Substitutions in a nanobody against a DNA repair methyltransferase

The target, methylated-DNA--[protein]-cysteine S-methyltransferase from a Planctomycetota bacterium: MDLDQFCLRHRLGPAKEVELARNRVQLSQLPEYLAGRRTVFDLPLDLTGTPFQRRCWQALLQIPFGETCTYAQLACALGMAPGAARAVGQANGANPVPVIVPCHRVVASVGLGGYAGGLDLKRRLLELEGVSPHTL

The starting binder, a 119-residue nanobody: QVQLVESGGGLVQPGGSLRLSCAASGSFPSAFLVGWYRQAPGEQRESVASMLNKGYINYADSVKGRFTISRDNAKNTVALQMNSLKPEDTAVYYCHALKFGQGSGREYWGQGTQVTVSS

Modelled complex:
């Protein structure tokens, strides 16, 4: 998937025209990631959302490239019961900066779960990161 | 294979203190979450305290202000300082770690250490 198609699917502006000071990641770091040359994004993030959404997104940022956990495990990491997995999934779906905040790295106990950009894209992102669909 | 070993349990009077420690055989995994659970006879295991790798800490409401979780990366240990202990804190306490993986994260559990609060 090229950068322009990725930006369209995630409703990001054109890679060359997004706010350079705030979103320089889209002009350099994101192309490097999509080409398989970058595993970590280095930028300050100021994410707007409810306190719960922000807690979820901060926990997502701790999931390394090429690794995953389940929605129930993420809920437990936030101090919630495993039954809160649905609420965590909803917060993941509200993620304002997909990939940079890696909601694609959270999966169901069986299968991929959901993804706002569609499951084909989630699978391709995980495959880019070296996660085989067979281990899911 | 990583094994977690708890220590520091025992018998203590109400109002007393104990410090639990958990050591990993080999290096502590690159855990996303470390923490403590407890289980009293006939009850479900419940989370007591947990710590994310970057310092986000959660406590059960029943222990807030009395228990403190800490992590010593140099010694490869996680500790639970338990103050102002009550009879209802009597349980087996388990060390827990969650490491990212592919699919489900990997969970590691200790064998448990008994804490008994009784006069």
């Amino acid at each position: 998937m090229d950068l322009d198609q990725f930006c369209l699917r995630h409703r990001l502006g054109p890679a060359k025209e997004v706010e350079l000071a705030r979103n320089r990641v889209q002009l350099s770091q994101l192309p490097e990631y999509l080409a398989g040359r970058r595993t970590v994004f280095d930028l300050p993030l100021d994410l707007t959302g409810t306190p719960f959404q922000r807690r979820c997104w901060q926990a997502l940022l701790q999931i390394p490239f090429g690794e995953t956990c389940t929605y129930a495990q993420l809920a437990c990491a936030l101090g919630m019961a495993p039954g809160a997995a649905r609420a965590v999934g909803q917060a993941n779906g509200a993620n304002p900066v997909p990939v940079i905040v890696p909601c694609h790295r959270v999966v169901a106990s069986v299968g991929l779960g959901g993804y706002a950009g569609g499951l084909d894209l989630k699978r391709r992102l995980l495959e880019l990161e070296g996660v085989s669909p067979h281990t899911l | 294979q990583v094994q977690l070993v708890e220590s520091g349990g025992g018998l203590v009077q109400p109002g007393g203190s104990l410090r639990l420690s958990c050591a990993a055989s080999g290096s502590f995994p690159s855990a996303f979450l470390v923490g403590w659970y407890r289980q009293a006879p006939g009850e479900q295991r419940e989370s007591v305290a947990s710590m994310l790798n970057k310092g986000y800490i959660n406590y059960a409401d029943s222990v807030k202000g009395r228990f403190t979780i800490s992590r010593d990366n140099a010694k490869n240990t996680v500790a639970l300082q338990m103050n102002s202990l009550k009879p209802e804190d009597t349980a087996v306490y388990y060390c827990h770690a969650l490491k990212f993986g592919q699919g489900s994260g990997r969970e590691y559990w200790g064998q448990g250490t008994q804490v008994t609060v009784s006069s």

Numbering is sequential along each chain, with no antibody scheme. All structures and binding outcomes here were computed, and none was measured.

The target site comprised a helical stretch from Arg55 to Gln62, a loop from Ile63 to Cys69, another helical stretch from Gln73 to Leu78, and nearby Gly79, Val131 and Thr135. The binder's CDR1 and CDR2 loops lay mainly against the helices, while CDR3 followed the target's loop and reached Gln73. Each mutant was built from, and compared with, the best design so far, called the reference.

The first mutant had threonine in place of Leu52 in CDR2, with phenylalanine in place of Gly103 and serine in place of Gly105 in CDR3. It greatly underperformed in silico. Leu52 had rested against the target's Ala77, and the glycine backbones had hydrogen-bonded to its Thr68 and Gln73. No reliable pose emerged, but adding side chains where the backbone approached so closely may have crowded the interface.

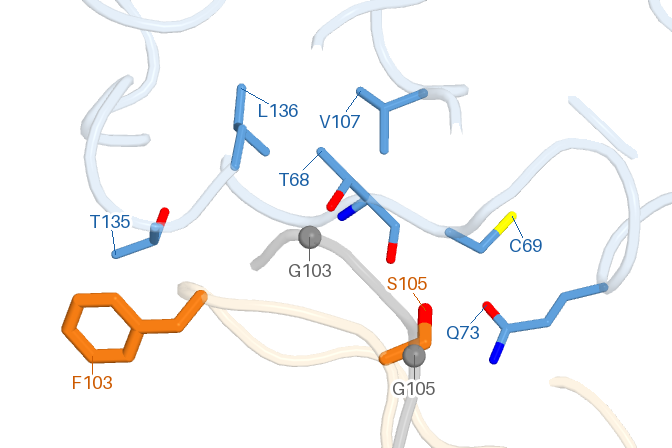
Phenylalanine in place of Gly103 and serine in place of Gly105, overlaid on the earlier pose near target Thr68 and Gln73, with old side chains gray, new ones orange and target residues blue. Dashes in these pictures mark polar contacts in a single prediction; the text follows the consensus of the predictions, so the two can differ.

With arginine in place of Leu33 in CDR1 and serine in place of Leu52, the next mutant underperformed by a wide margin in silico. Both leucines had touched the target's Ala77, and the mutant could not be placed with confidence. Alanine's methyl group plausibly suited hydrocarbon neighbors better than charged or polar ones.

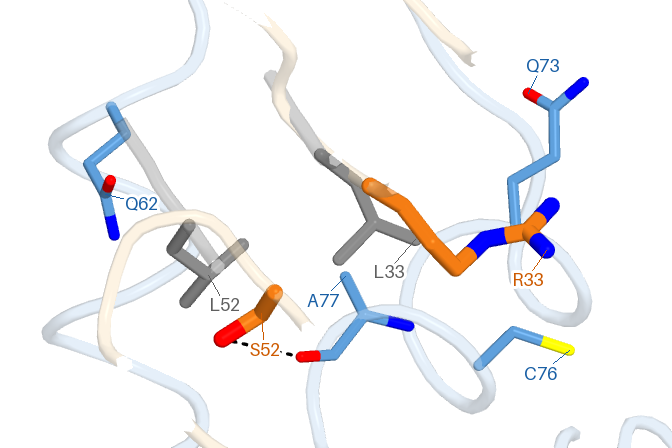
Arginine in place of Leu33 and serine in place of Leu52, near target Cys76 and Ala77.

Glycine in place of Lys54 and serine in place of Asn58, both in CDR2, outperformed the reference in silico and were carried forward. Lys54's contact with the target's Gln62 faded, and Ser58 lacked Asn58's hydrogen bond to the target's Ala77 backbone. Meanwhile the binder's Phe32 and Leu52 reached the target's Ala59, and Gly101 traded backbone bonding with target Thr68 for Glu67. Smaller side chains may have let the loops settle differently, though the contacts gave no clear explanation.

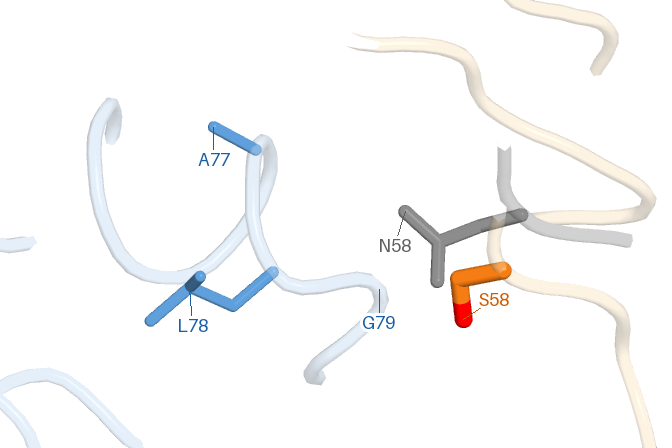
Serine in place of Asn58, beside target Ala77, Leu78 and Gly79.

Next came isoleucine in place of Leu33, aspartate in place of Asn53 and phenylalanine in place of Tyr56, which together underperformed in silico. The first two kept their predecessors' contacts with the target's Ala77 and Gln62. Phe56 lay against the target's Arg55 and Gln58 but, lacking a hydroxyl, lost the hydrogen bond to Arg55. The pose shifted, and the binder's Phe32 left the target's Ala59, Gln62 and Ala77, possibly the greater cost.

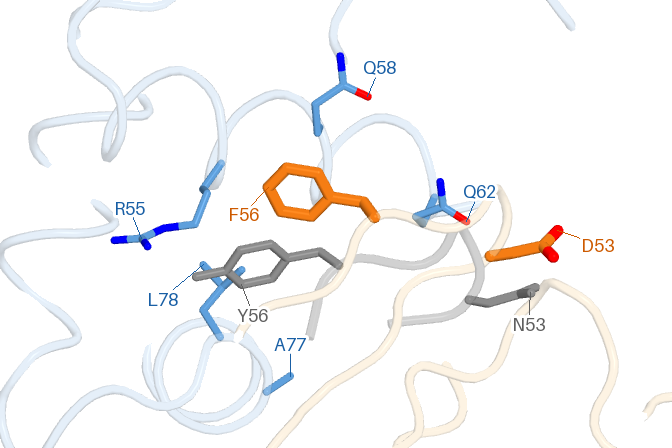
Phenylalanine in place of Tyr56 and aspartate in place of Asn53, near target Arg55, Gln58 and Gln62.

A mutant with tyrosine in place of Phe32 in CDR1 and aspartate in place of Glu107 in CDR3 outperformed in silico, becoming the reference. Tyr32 kept the ring's contacts with the target's Ala59, Gln62 and Ala77, added Ile63, and hydrogen-bonded to the Ala59 backbone. The shorter Asp107 preserved the hydrogen bond to the target's Gln73. A hydroxyl anchoring an already seated ring was an attractive explanation, but neither substitution was tested alone.

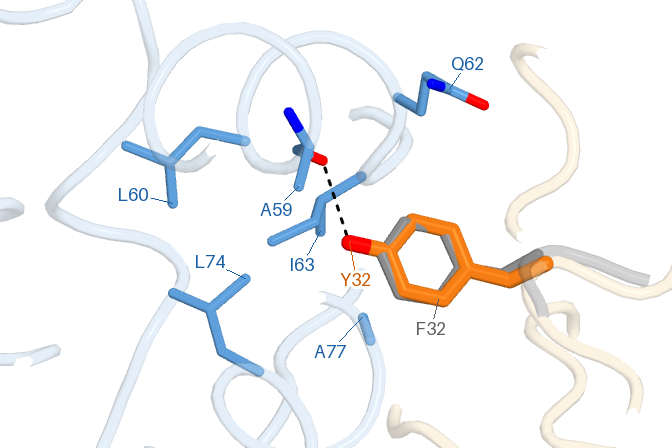
Tyrosine in place of Phe32, among target Ala59, Gln62, Ile63 and Ala77.

Alanine in place of Tyr56, paired with threonine in place of Gly101 in CDR3, underperformed in silico. Tyr56 had covered the target's Arg55 and Leu78, whereas alanine made no lasting contact. Thr101 only grazed the target's Glu67, and backbone hydrogen bonds to that residue from binder positions 101 and 102 disappeared. Either the missing ring or the rearranged loop could have mattered.

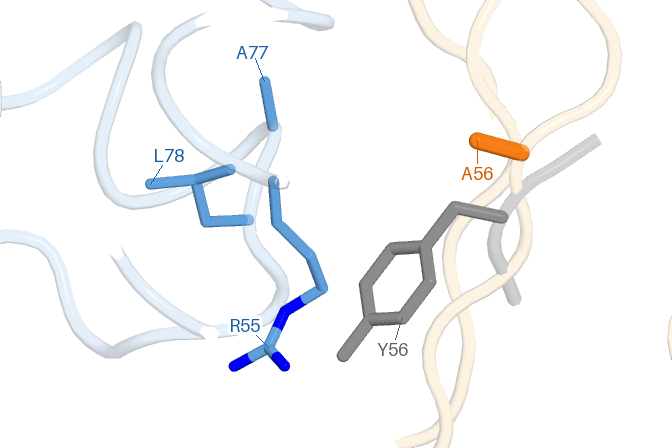
Alanine in place of Tyr56, near target Arg55 and Leu78.

Tryptophan in place of Tyr32, asparagine in place of Gly103 and proline in place of Asp107 left the mutant underperforming heavily in silico. Trp32 reached further, to the target's Cys69 and Leu74, but lost the bond to its Ala59 backbone. Asn103 added a hydrogen bond to the target's Gly66 backbone, while Pro107 could not maintain the one to Gln73. Broader contact apparently did not compensate for the lost bonds, and proline may also have strained CDR3.

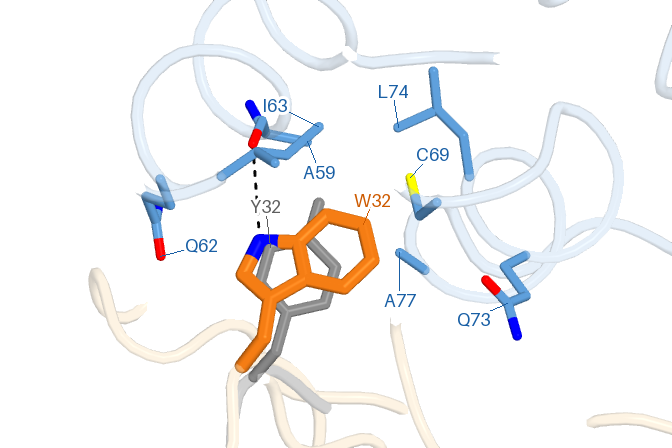
Tryptophan in place of Tyr32, near target Ala59, Ile63, Cys69 and Leu74.

Another mutant combined phenylalanine in place of Tyr32 with valine in place of Phe100 and arginine in place of Gln102 in CDR3. In silico it underperformed severely, yielding no trustworthy pose. Phe100 had spanned the target's Ile63, Pro64, Glu67 and Cys69, and Gln102's backbone had bonded to Glu67. Since earlier references had docked with Phe32, suspicion fell on CDR3, particularly the short valine replacing a broad ring.

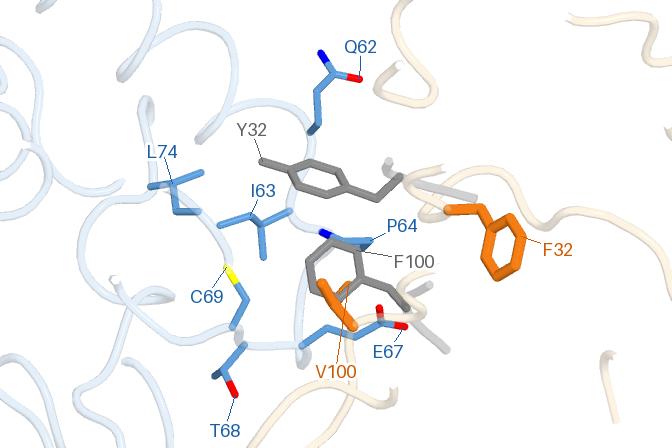
Phenylalanine in place of Tyr32 and valine in place of Phe100, near target Ile63, Pro64 and Cys69.

Threonine in place of Leu98 and asparagine in place of Phe100, both in CDR3, greatly underperformed in silico. Leu98 had leaned on the target's Gln73, and Phe100 on its loop, but the mutant's placement was unresolved. Smaller polar side chains probably could not replace that hydrophobic cover.

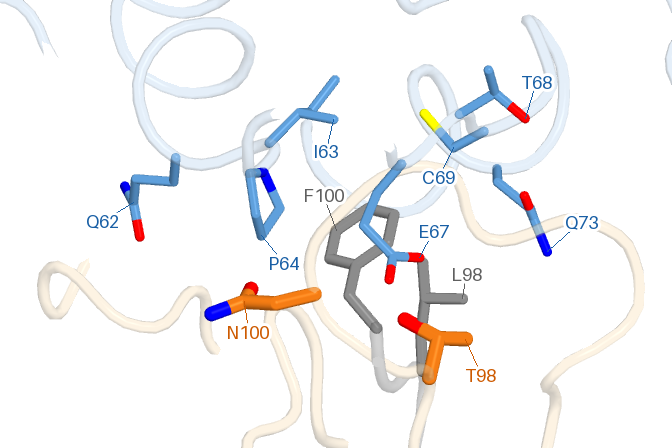
Asparagine in place of Phe100 and threonine in place of Leu98, overlaid on the earlier pose near target Ile63, Cys69 and Gln73.

With alanine in place of Ser104 and glutamate in place of Asp107, CDR3 changed only modestly, yet the mutant underperformed sharply in silico. Position 104 lost its backbone bond to the target's Glu67, and Glu107 touched the target's Gln73 without hydrogen bonding. The pose moved, costing the binder's Tyr32 its hold on target Ala59, Gln62 and Ile63. Glu107 had bonded to Gln73 in earlier references, so its length alone was an insufficient explanation.

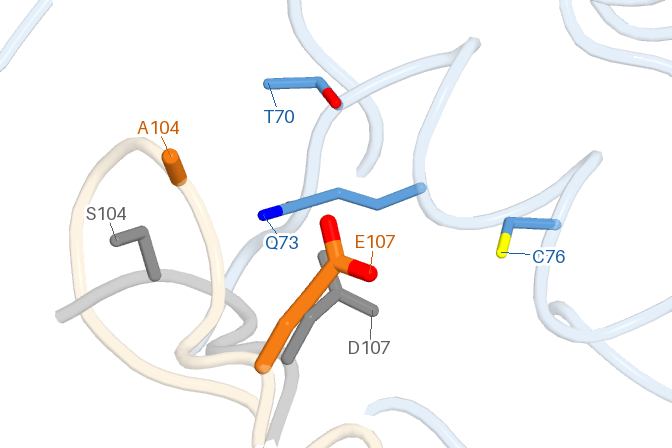
Alanine in place of Ser104 and glutamate in place of Asp107, with the old binder overlaid on the new pose near target Thr70, Gln73 and Cys76.

A mutant carrying tyrosine in place of Ser58, leucine in place of Phe100 and arginine in place of Gln102 underperformed in silico. Tyr58 gained a hydrogen bond to the target's Gly79 backbone, and Arg102 one to its Gly130 backbone. However, Leu100 missed the target's Pro64, and binder positions 101 to 103 lost their backbone bonds to Glu67. Gains at the rim seemed not to offset a looser fit along the target's loop.

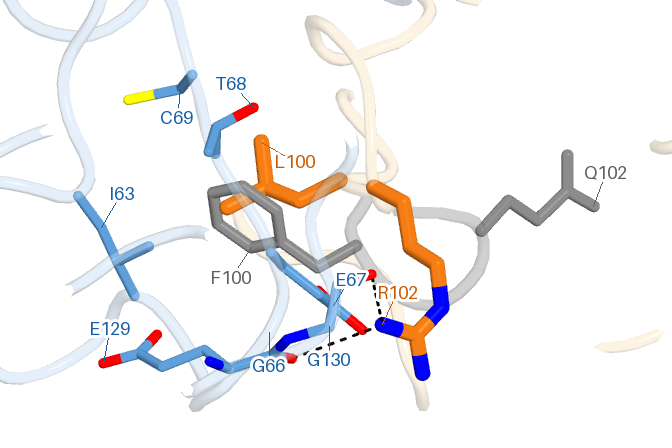
Leucine in place of Phe100 and arginine in place of Gln102, near target Ile63, Glu67, Cys69 and Gly130.

Phenylalanine in place of Leu98 and leucine in place of Asp107 produced a large underperformance in silico. Phe98 extended beyond the target's Gln73 to Cys69 and Ala77. Leu107 gave up the Gln73 hydrogen bond and lay against the target's Cys76, which the binder's Leu33 no longer touched. The ring may have crowded its neighbors, and leucine offered Gln73's amide no polar partner.

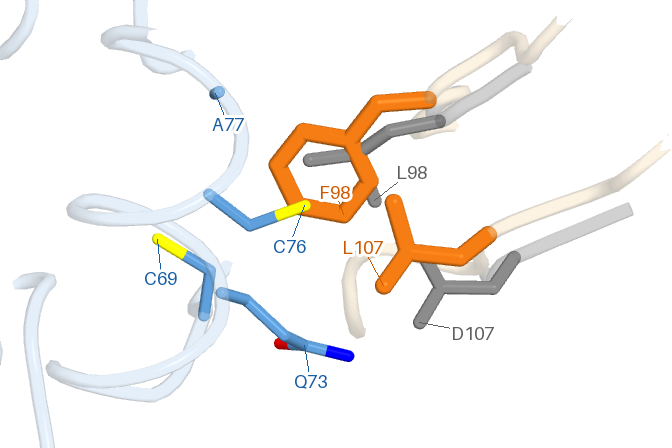
Phenylalanine in place of Leu98 and leucine in place of Asp107, near target Cys69, Gln73, Cys76 and Ala77.

Aspartate in place of Gly54, threonine in place of Gly101 and arginine in place of Ser104 together outperformed in silico, and all were kept in the new reference. Where glycine had scarcely met the target, Asp54 formed a salt bridge with its Arg55 and touched Gln62. Arg104 retained the backbone bond to the target's Glu67 and reached Thr135. Thr101 again only brushed Glu67, suggesting that the charge pairing or Arg104's reach helped, and that the earlier Ala56 mutant had suffered mainly from losing its ring.

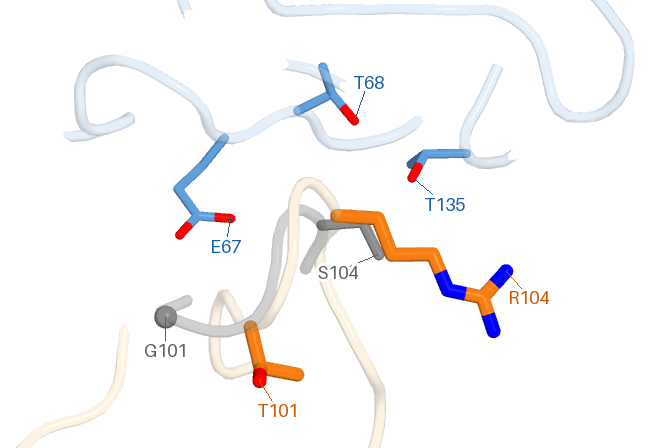
Arginine in place of Ser104 and threonine in place of Gly101, near target Glu67, Thr68 and Thr135.

With aspartate in place of Leu33 and phenylalanine in place of Leu98, the mutant underperformed drastically in silico. The leucines had covered the target's Cys76, Ala77 and Gln73, and no dependable pose remained. Burying a carboxylate against cysteine and alanine would probably be costly, though Phe98 had also appeared in an earlier steep decline.

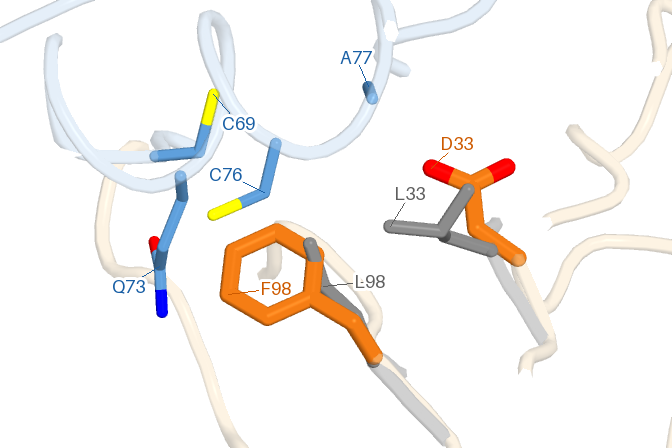
Phenylalanine in place of Leu98 and aspartate in place of Leu33, overlaid on the earlier pose near target Gln73, Cys76 and Ala77.

Threonine in place of Leu33 and leucine in place of Phe100 underperformed the reference in silico. Thr33 kept the target's Ala77 but lost Cys76, and Leu100 kept its Ile63, Glu67 and Cys69 but lost Pro64 and Thr68. New hydrogen bonds appeared elsewhere, yet apparently did not make up for the reduced cover.

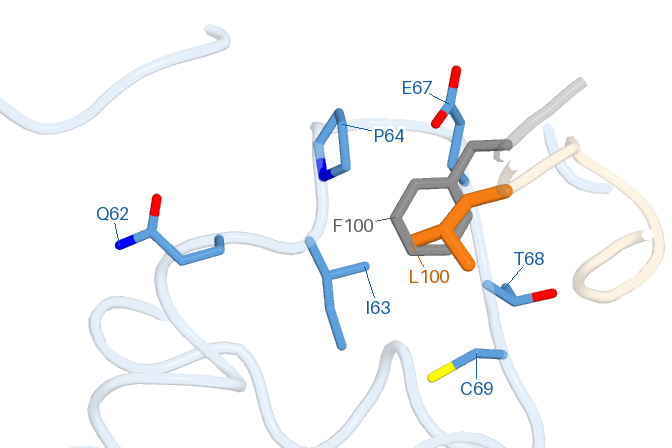
Leucine in place of Phe100, near target Ile63, Pro64, Glu67, Thr68 and Cys69.

The best design overall was the mutant that introduced Asp54, Thr101 and Arg104 while inheriting Tyr32, Ser58 and Asp107. It far outperformed the starting nanobody in silico, with a confidently predicted interface.

Its sequence: QVQLVESGGGLVQPGGSLRLSCAASGSFPSAYLVGWYRQAPGEQRESVASMLNDGYISYADSVKGRFTISRDNAKNTVALQMNSLKPEDTAVYYCHALKFTQGRGRDYWGQGTQVTVSS

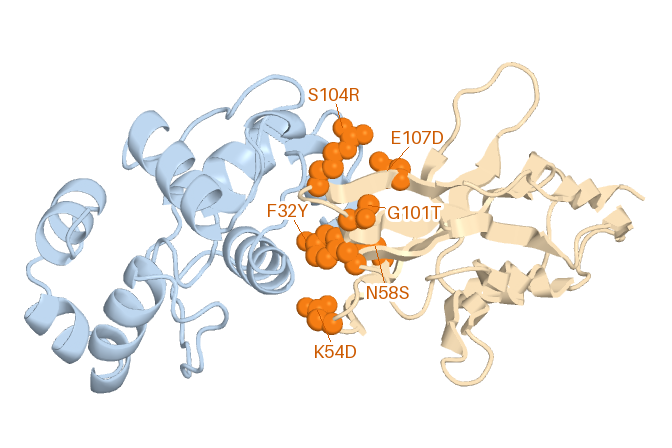
The whole final complex, with the target pale blue, the binder pale orange and side chains that differ from the start as orange spheres.

Because substitutions always came in groups, the preference at any single position remained an inference. The predictions favored a hydrophobic core on the binder: leucines at 33 and 52 around the target's Ala77, leucine at 98 against its Gln73, and phenylalanine at 100 across its Ile63 to Cys69 loop. They also favored tyrosine at 32, bonded to the target's Ala59 backbone, and tyrosine at 56 against its Arg55 and Leu78.

Around that core, the predictions favored aspartate at binder position 54 facing the target's Arg55, aspartate at 107 bonding to its Gln73, and arginine at 104 reaching its Thr135. Glycines at 103 and 105 accompanied close backbone bonding to the target's Glu67, Thr68 and Gln73. They disfavored polar or charged replacements for the core leucines, smaller side chains at 56 or 100, added bulk at 98 or 103, and nonpolar residues at 107.